Side-chain swaps in a minibinder against a Rhadinovirus protein

The starting design is a 70-residue minibinder set against the putative dihydrofolate reductase of Rhadinovirus. All structures and binding outcomes here come from computer prediction, and none has been measured.

Starting design: MSEKLRQYQIDSLKEALKMNAEERRKALEALVKAVLIKIIPDAVDNMLWEALETPTDEIIERLIRYLESL

Target: MDPTLYCVVAVDTKLGIGKNRCLPWPALRGDMRRFRQLTTDCAPGKQNMVVMGRRTWLSIPAGCRPLAGRINVVLSRTLETPPPGAHFLASSLDAALGLARSPELAQQIDKVWVIGGGNLYREALTGPWPVRLFLTRVLHDFACDVFLSHDSLAAYARVNPKPGEQERVFQERGIFYMFETYIKVTQSSDTALPDLERPRPATPPFSETS

This is the structural model for those sequences.
């Protein structure tokens, strides 16, 4: 099994990811289709696992749960059984990864995706695992109340676009957004990282921009 | 597309038809946010987006009929 942990998240200009338990910006078709494509794309004959906190699970309407074509794992230390519709319950991200590697699932699982919320992203991004981060930057402030921490990204470098995958700024509904990919710098033990661009120092801690 | 997801969309769209213009737009926004992250036929994706952009009875009813035909 690929040891890499995959994260997908959209952020506003302040690294905000949510407001009032909802996506804070209007629906962005391109971003939502990208989320679907990333989290379902896997090796033939396998499925991806999506791992989420309980609040994120509950933010999906009951008629739309689980996310089809993917193994849905809900993290909770207080629940004793999986919520209705979820495939598995795990007590931690480590436990979810252990489940993905279990004899029951290891032959079925390709990638493990972390899809929220904020505490889970922090654990995934700062943990001991190799991480590949797929980040959407929504280029406007949506007055979020849940954020990614700037500190969580300290060890990450941007993967430069490949030929034919030029960096693009998309516009939908008066909102500009773009896609970026990051890799944890400490993942490569023997070789130079691929054509990476490190996160820039010009992105100060949130408190310094006031 | 699962039967549960298909029916959820039908029910949501029928409820939206009963709403005023502002409430309808909010309901369609919520529906689109919930559905576009799911595995759905391209035709449904296109028609959902059209309904959000132009939430007339005609467009919504056409989407309902399409979903019912599946």
């Amino acid at each position: 099994m690929d040891p890499t942990l995959y994260c997908v998240v959209a952020v506003d200009t302040k690294l905000g990811i949510g407001k009032n338990r909802c996506l804070p910006w209007p629906a962005l078709r391109g971003d939502m289709r990208r989320f679907r494509q990333l989290t379902t794309d896997c090796a033939p004959g396998k499925q991806n696992m999506v791992v989420m906190g309980r609040r994120t699970w509950l933010s999906i309407p009951a008629g739309c749960r689980p996310l089809a074509g993917r193994i849905n794992v809900v993290l909770s230390r207080t629940l004793e059984t999986p919520p209705p519709g979820a495939h598995f319950l795990a007590s931690s991200l480590d436990a979810a990864l252990g489940l993905a590697r279990s004899p029951e699932l290891a032959q079925q699982i390709d990638k493990v995706w972390v899809i929220g919320g904020g505490n889970l992203y922090r654990e995934a991004l700062t943990g001991p695992w190799p991480v590949r981060l797929f980040l959407t930057r929504v280029l406007h402030d949506f007055a979020c109340d849940v954020f990614l921490s700037h500190d969580s990204l300290a060890a990450y470098a941007r993967v430069n676009p490949k030929p034919g995958e030029q960096e693009r700024v998309f516009q939908e509904r008066g909102i500009f957004y773009m896609f970026e990919t990051y890799i944890k710098v400490t993942q490569s033990s023997d070789t130079a990282l691929p054509d990476l661009e490190r996160p820039r120092p010009a992105t100060p801690p949130f408190s310094e921009t006031s | 597309m699962s039967e549960k997801l298909r029916q959820y969309q039908i029910d949501s769209l029928k409820e939206a038809l009963k709403m005023n213009a502002e409430e309808r737009r909010k309901a369609l926004e919520a529906l689109v946010k919930a559905v576009l992250i799911k595995i759905i036929p391209d035709a449904v994706d296109n028609m959902l987006w059209e309904a959000l952009e132009t939430p007339t009875d005609e467009i919504i009813e056409r989407l309902i009929r399409y979903l019912e035909s599946l």

The binder's first helix lies against the target loop around Gly63. Its second helix passes target Pro26, Ala27 and Met32, then leads into a loop beside target Phe35 and Leu67. Its third helix faces a positively charged patch formed by target Arg29, Arg33 and Arg36. Every swap is in the binder, and each mutant is made from, and compared with, the best design so far.

1. Would p.Arg25Gln with p.Leu36Gln change predicted binding? Binder Arg25 in helix 2 sits near the like charge of target Arg173, while binder Leu36 rests against target Arg29 and Met32. Result: Yes, binding is predicted to weaken. Binder Gln25 hardly reaches the target, and Gln36 keeps target Met32 but loses Arg29. A polar group may suit this methionine surface poorly, though either swap could be responsible.

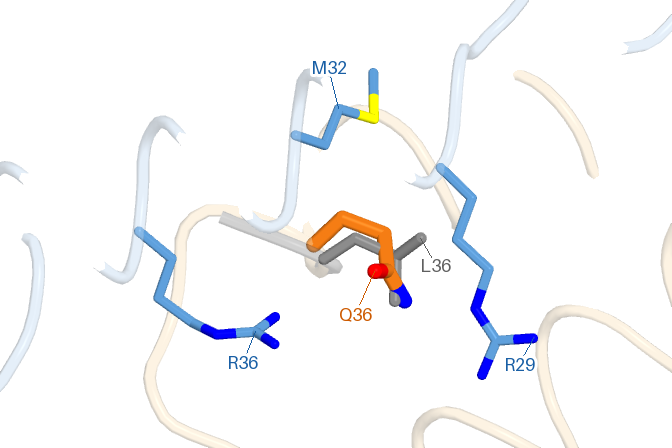
The p.Leu36Gln swap, with the old side chain gray, the new one orange, and target Arg29, Met32 and Arg36 blue. Only one of the repeated predictions is pictured each time, with dashes for its possible hydrogen bonds; some don't hold up in repeat predictions, and the text doesn't count them.

2. What happens to predicted affinity with p.Lys33Tyr? Binder Lys33 in helix 2 hydrogen-bonds to the backbone of target Leu23 and Trp25 and lies against Pro26, Ala27 and Met32. Result: Predicted affinity falls. The tyrosine touches target Leu23 and Met32, but the hydrogen bonds disappear. Lysine's flexible chain and amino tip probably reach backbone carbonyls that a rigid ring cannot engage.

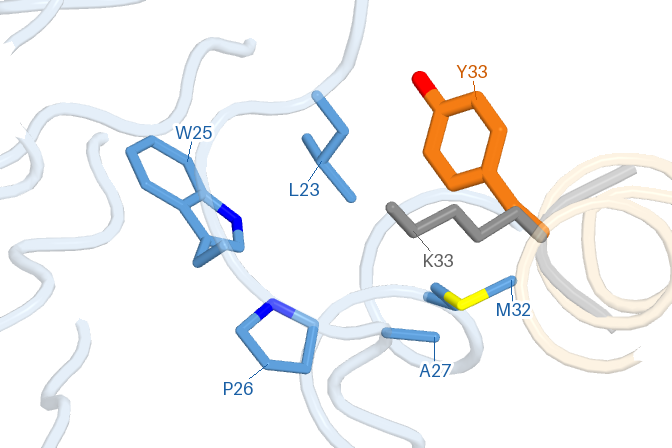
The p.Lys33Tyr swap beside target Leu23, Trp25, Pro26, Ala27 and Met32.

3. Does p.Glu29Gln favour modelled binding or disfavour it? Binder Glu29 in helix 2 touches target Pro26, hydrogen-bonds to the Ala27 backbone and forms a salt bridge with Arg173. Result: It strongly disfavours modelled binding, and the binder cannot be placed reliably. Glutamine has nearly the shape of glutamate but no charge, which suggests that the attraction to target Arg173 matters greatly.

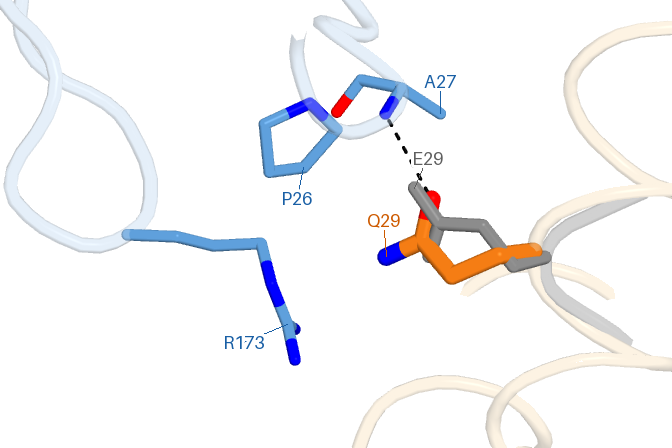
The p.Glu29Gln swap beside target Pro26, Ala27 and Arg173.

4. With p.Lys33Tyr and p.Asn46Tyr, is predicted binding tightened or loosened? Binder Lys33 holds the backbone of target Leu23 and Trp25, and binder Asn46 in helix 3 hydrogen-bonds to target Arg29. Result: Greatly loosened, by the look of the prediction. No dependable arrangement emerges. The setback exceeds that of p.Lys33Tyr alone, so a bulky ring at binder position 46 probably adds a cost.

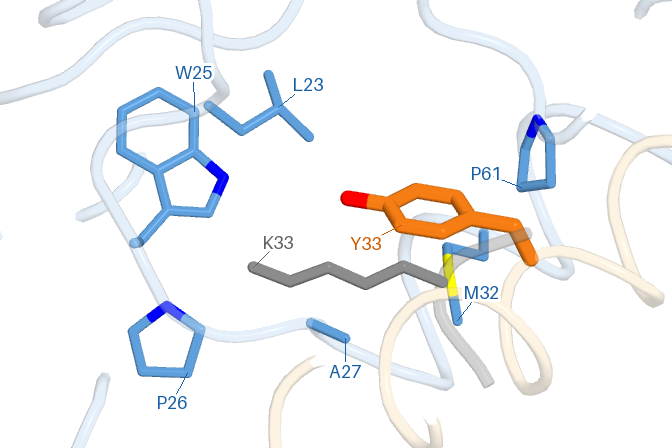
The p.Lys33Tyr swap among target Leu23, Trp25, Met32 and Pro61.

5. How would you characterise the impact of p.Lys33Phe on the modelled complex? The binder lysine that bonds to the target backbone becomes a wholly nonpolar ring. Result: The modelled complex is destabilised. Like tyrosine, phenylalanine meets target Leu23 and Met32 without hydrogen bonding. Elsewhere, binder Ile39 leaves target Thr40, and binder Asp45 loses its salt bridge to target Arg36. Nonpolar contact again seems a poor substitute for lysine's bonds.

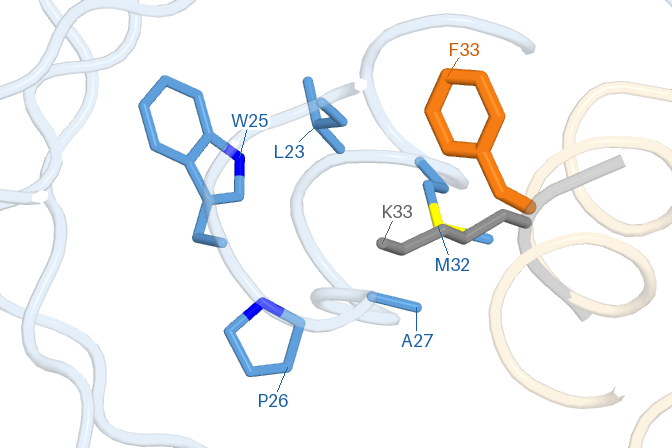
The p.Lys33Phe swap beside target Leu23, Trp25, Pro26, Ala27 and Met32.

6. Would p.Lys4Arg with p.Glu29Ile alter predicted binding? Binder Lys4 in helix 1 hydrogen-bonds to the backbone of target Ala62 and Arg65, while binder Glu29 pairs with target Arg173. Result: Yes, predicted binding is much weaker, with no trustworthy placement. Losing the acid is a plausible cause, given mutant 3, and the arginine's own effect remains unknown.

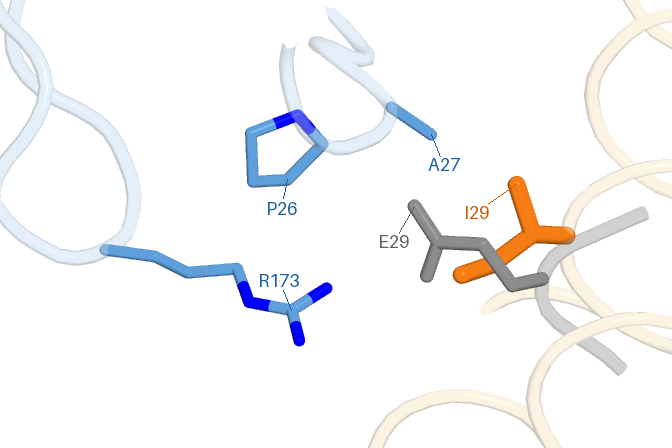
The p.Glu29Ile swap beside target Pro26, Ala27 and Arg173.

7. What happens to computed affinity when p.Ile37Met and p.Asp45Asn are introduced? Ile37 in the binder loop nestles against target Met32, Phe35 and Leu67. Binder Asp45 in helix 3 forms salt bridges with target Arg29, Arg33 and Arg36. Result: Computed affinity falls sharply, and the complex is too uncertain to show new contacts. Neutralising an acid that faces clustered arginines is the likelier cause, but the swaps are not tested separately.

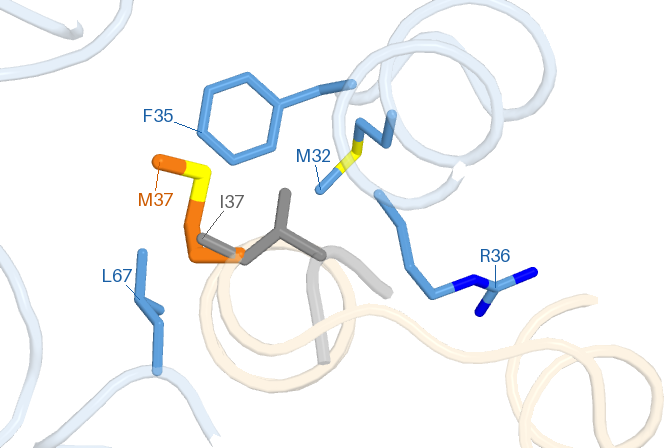
The p.Ile37Met swap beside target Met32, Phe35, Arg36 and Leu67.

8. Does p.Leu36Met favour predicted binding or disfavour it? Binder Leu36, at the end of helix 2, leans on target Arg29 and Met32, and its backbone hydrogen-bonds to target Arg36. Result: It favours predicted binding, and the swap is carried forward. Methionine keeps the same partners, so the contacts do not explain the gain. Its flexible, unbranched chain may simply fit more comfortably.

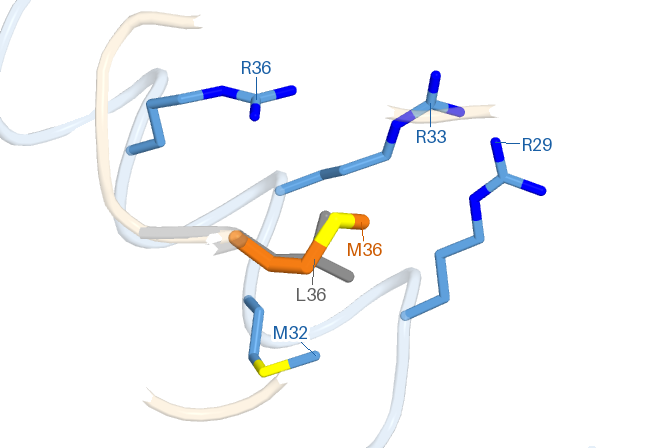
The p.Leu36Met swap beside target Arg29, Met32, Arg33 and Arg36.

9. With p.Lys33Tyr and p.Val35Ala, is modelled binding tightened or loosened? Binder Lys33 still bonds to target Leu23 and Trp25, while binder Val35 in helix 2 only grazes target Cys64. Result: Much loosened in the model, which finds no convincing placement. The tyrosine is already unfavourable alone, and trimming the valine may also weaken the binder's own packing.

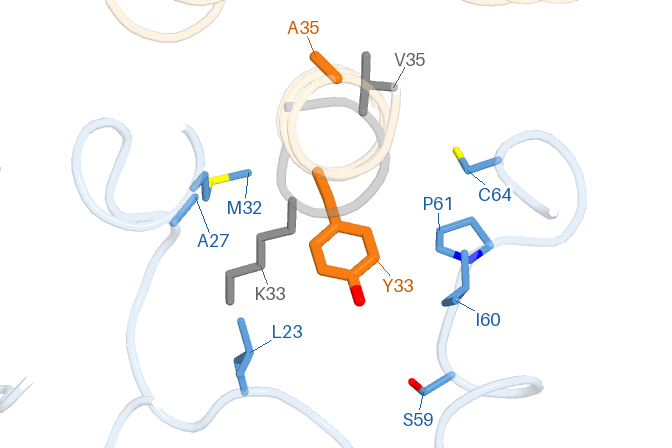
The p.Lys33Tyr and p.Val35Ala swaps among target Leu23, Ala27, Met32, Pro61 and Cys64.

10. How do p.Glu29Leu and p.Asn46Asp affect the predicted bound state? Binder Glu29 engages target Pro26, Ala27 and Arg173, and binder Asn46 hydrogen-bonds to target Arg29. Result: The predicted bound state is severely destabilised, leaving the binder's position unresolved. The lost charge at binder position 29 is the main suspect, and an acid added elsewhere evidently fails to compensate.

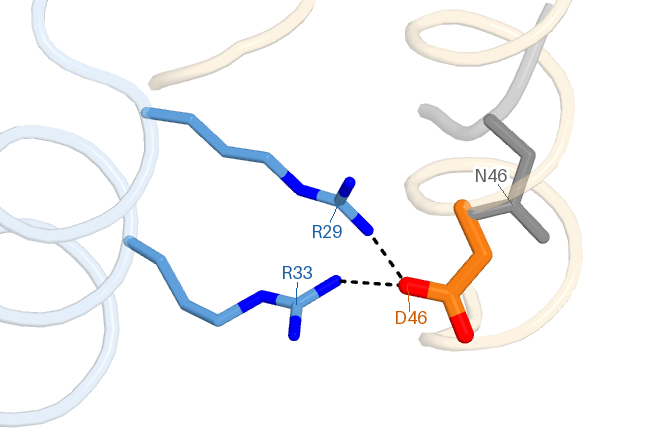
The p.Asn46Asp swap beside target Arg29 and Arg33.

11. Would p.Lys33Asn make any difference to predicted binding? The binder lysine reaching the backbone of target Leu23 and Trp25 becomes a shorter, neutral amide. Result: Yes, binding is predicted to be weaker. Asparagine touches target Met32 and makes none of the lysine's hydrogen bonds. Taken with the aromatic swaps, this suggests that the site needs reach, positive charge or both.

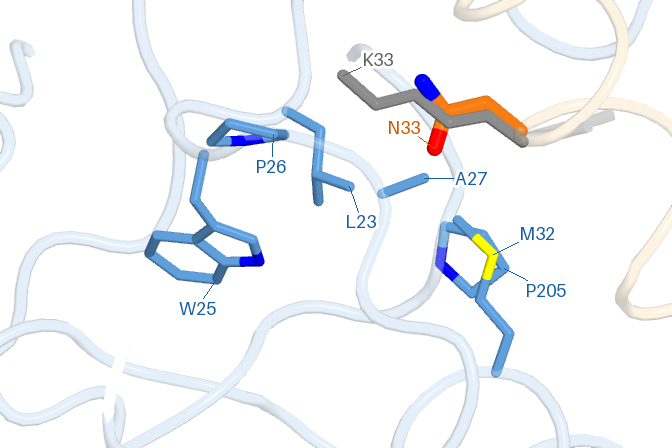
The p.Lys33Asn swap among target Leu23, Trp25, Met32 and Pro205.

12. What happens to expected affinity with p.Ile37Pro and p.Asp45Glu? Binder Ile37 contacts target Met32, Phe35 and Leu67, and its backbone bonds to target Arg70. Binder Asp45 pairs with the target's arginine patch. Result: Expected affinity rises, and both swaps are kept. Proline retains only target Phe35 and the Arg70 bond. Glutamate preserves the salt bridges and also lies along target Arg29 and Arg33. Binder Trp49 gains target Leu28 but loses Arg173, and binder Met36 leaves target Arg29. Proline may stiffen the loop, and the longer acid may fit the patch better, but neither can be credited alone.

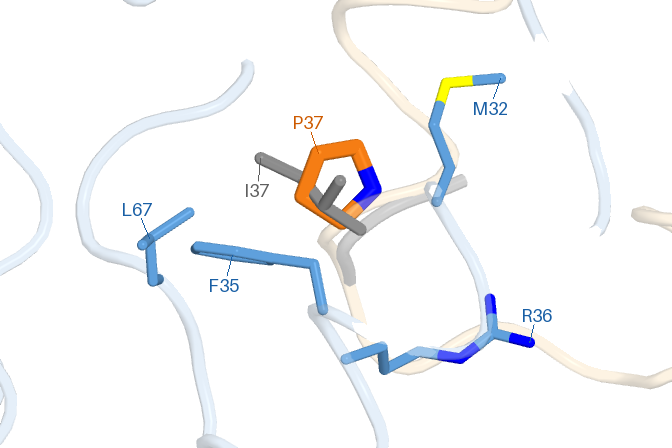
The p.Ile37Pro swap beside target Met32, Phe35, Arg36 and Leu67.

13. Do p.Met36Arg and p.Leu52Phe favour computed binding or disfavour it? Binder Met36 rests on target Met32, and binder Leu52 in helix 3 on target Arg173. Result: They heavily disfavour computed binding, and no reliable complex emerges. A positive charge beside the target's arginine patch is probably repelled, although the larger ring could also interfere.

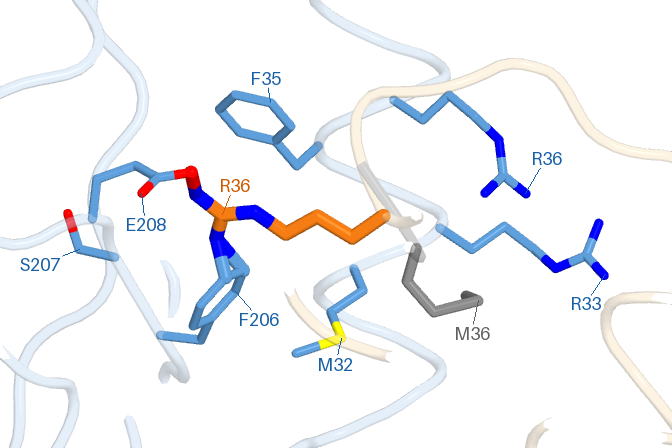
The p.Met36Arg swap among target Met32, Arg33, Phe35, Arg36 and Phe206.

14. With p.Leu5Ser and p.Lys38Gln, is predicted binding tightened or loosened? Binder Leu5 in helix 1 touches target Cys64. Lys38 in the binder loop lies against target Cys64 and Leu67, and its backbone bonds to target Arg36. Result: Greatly tightened, according to the prediction, and both swaps are carried forward. Binder Ser5 makes a backbone-to-backbone hydrogen bond with target Gly63. Binder Gln38 keeps target Arg36 and Leu67 and hydrogen-bonds to the backbone of target Cys64, Pro66 and Ala68. The small serine may allow a closer approach, while the amide may satisfy the target loop without adding charge to a positive surface. Their separate shares are unknown.

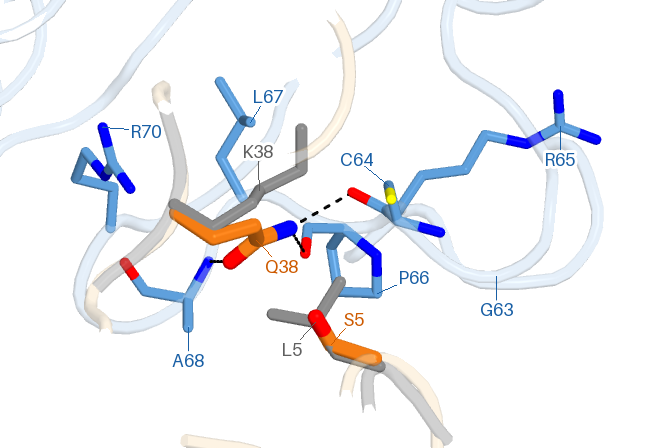
The p.Leu5Ser and p.Lys38Gln swaps among target Gly63, Cys64, Pro66, Leu67 and Ala68.

15. How would you describe the effect of p.Ser5Asp and p.Glu45Ile on the modelled bound state? Binder Ser5 bonds to target Gly63, and binder Glu45 bridges to target Arg29, Arg33 and Arg36. Result: The modelled bound state is destabilised. Both new residues merely brush the target, and binder Gln38 loses its backbone bond to target Arg36. The missing salt bridges probably matter, and the lost bond to target Gly63 may contribute.

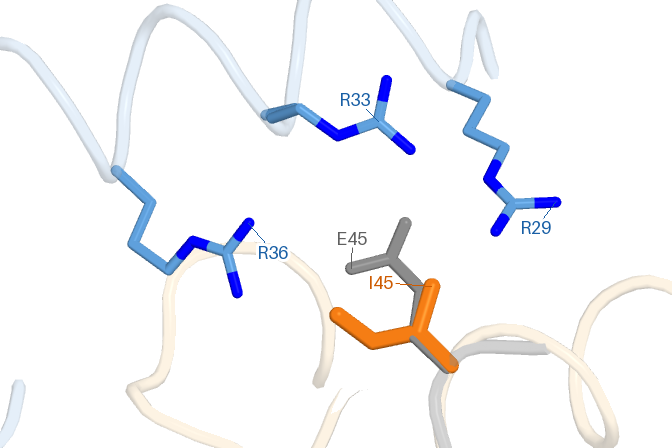
The p.Glu45Ile swap beside target Arg29, Arg33 and Arg36.

16. Would p.Ile39Pro with p.Asn46Asp leave predicted binding any different? Ile39 in the binder loop touches target Thr40, and binder Asn46 hydrogen-bonds to target Arg29. Result: No, predicted binding is essentially the same, and neither swap is kept. Proline meets target Ala68 instead, and aspartate forms a salt bridge with target Arg29. The effects may be small or may cancel. Tolerance of aspartate here supports blaming p.Glu29Leu in mutant 10.

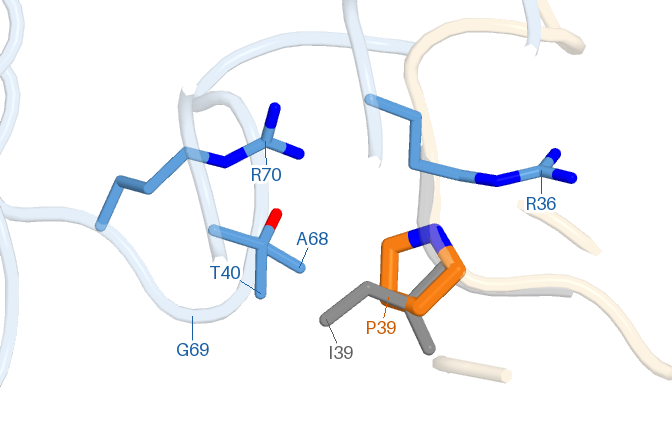
The p.Ile39Pro swap among target Arg36, Thr40, Ala68 and Arg70.

17. What happens to predicted affinity with p.Glu29Tyr and p.Pro37Leu? Binder Glu29 bonds to target Ala27 and Arg173, while binder Pro37 now sits against target Phe35, Pro205 and Phe206. Result: Predicted affinity falls. Tyrosine touches and hydrogen-bonds to target Arg173 but offers no salt bridge. Leucine keeps target Phe35 and Arg70, trading Pro205 and Phe206 for Leu67. Binder Lys33 also loses its bond to target Leu23. The missing acid fits the earlier pattern, though losing the proline may matter too.

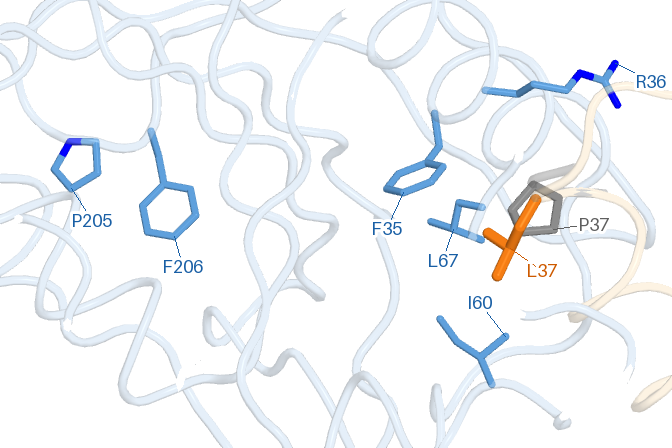
The p.Pro37Leu swap among target Phe35, Leu67, Pro205 and Phe206.

The best design overall is mutant 14, which carries p.Leu5Ser, p.Leu36Met, p.Ile37Pro, p.Lys38Gln and p.Asp45Glu. It is predicted to bind far better than the starting design, and its interface is modelled with confidence.

Final design: MSEKSRQYQIDSLKEALKMNAEERRKALEALVKAVMPQIIPDAVENMLWEALETPTDEIIERLIRYLESL

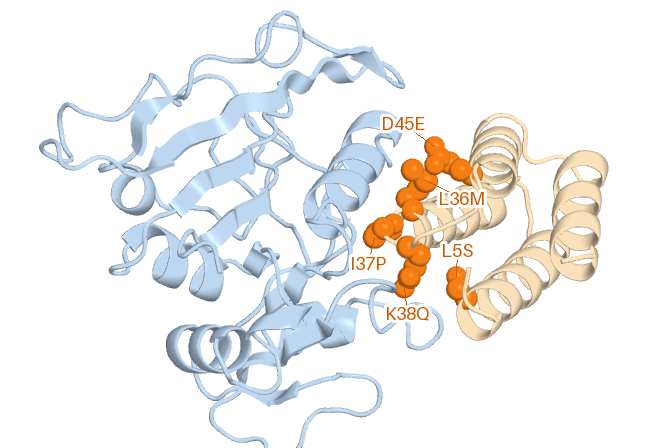
The whole final complex, with the target pale blue, the binder pale orange and the side chains that differ from the start as orange spheres.

The predictions favour a binder that meets this target's arginines with acids and its exposed loop backbone with hydrogen bonds. The clearest needs, each tested by single swaps, are glutamate at binder position 29, facing target Arg173, and lysine at binder position 33, reaching target Leu23 and Trp25. Binder position 36 does best with a flexible, nonpolar methionine against target Met32.

On the evidence of paired swaps, the predictions also favour binder Glu45 at the arginine patch, Pro37 against the target's Phe35, and a small Ser5 and neutral Gln38 along the target loop from Gly63 to Ala68. Binder Lys4, Tyr8 and Trp49 line the interface too, but their contributions are not isolated. The changes to avoid are removing the negative charge at binder position 29 or 45, putting a ring or short amide at 33 and, less certainly, placing a polar or positive side chain at 36 or a bulky ring at 46.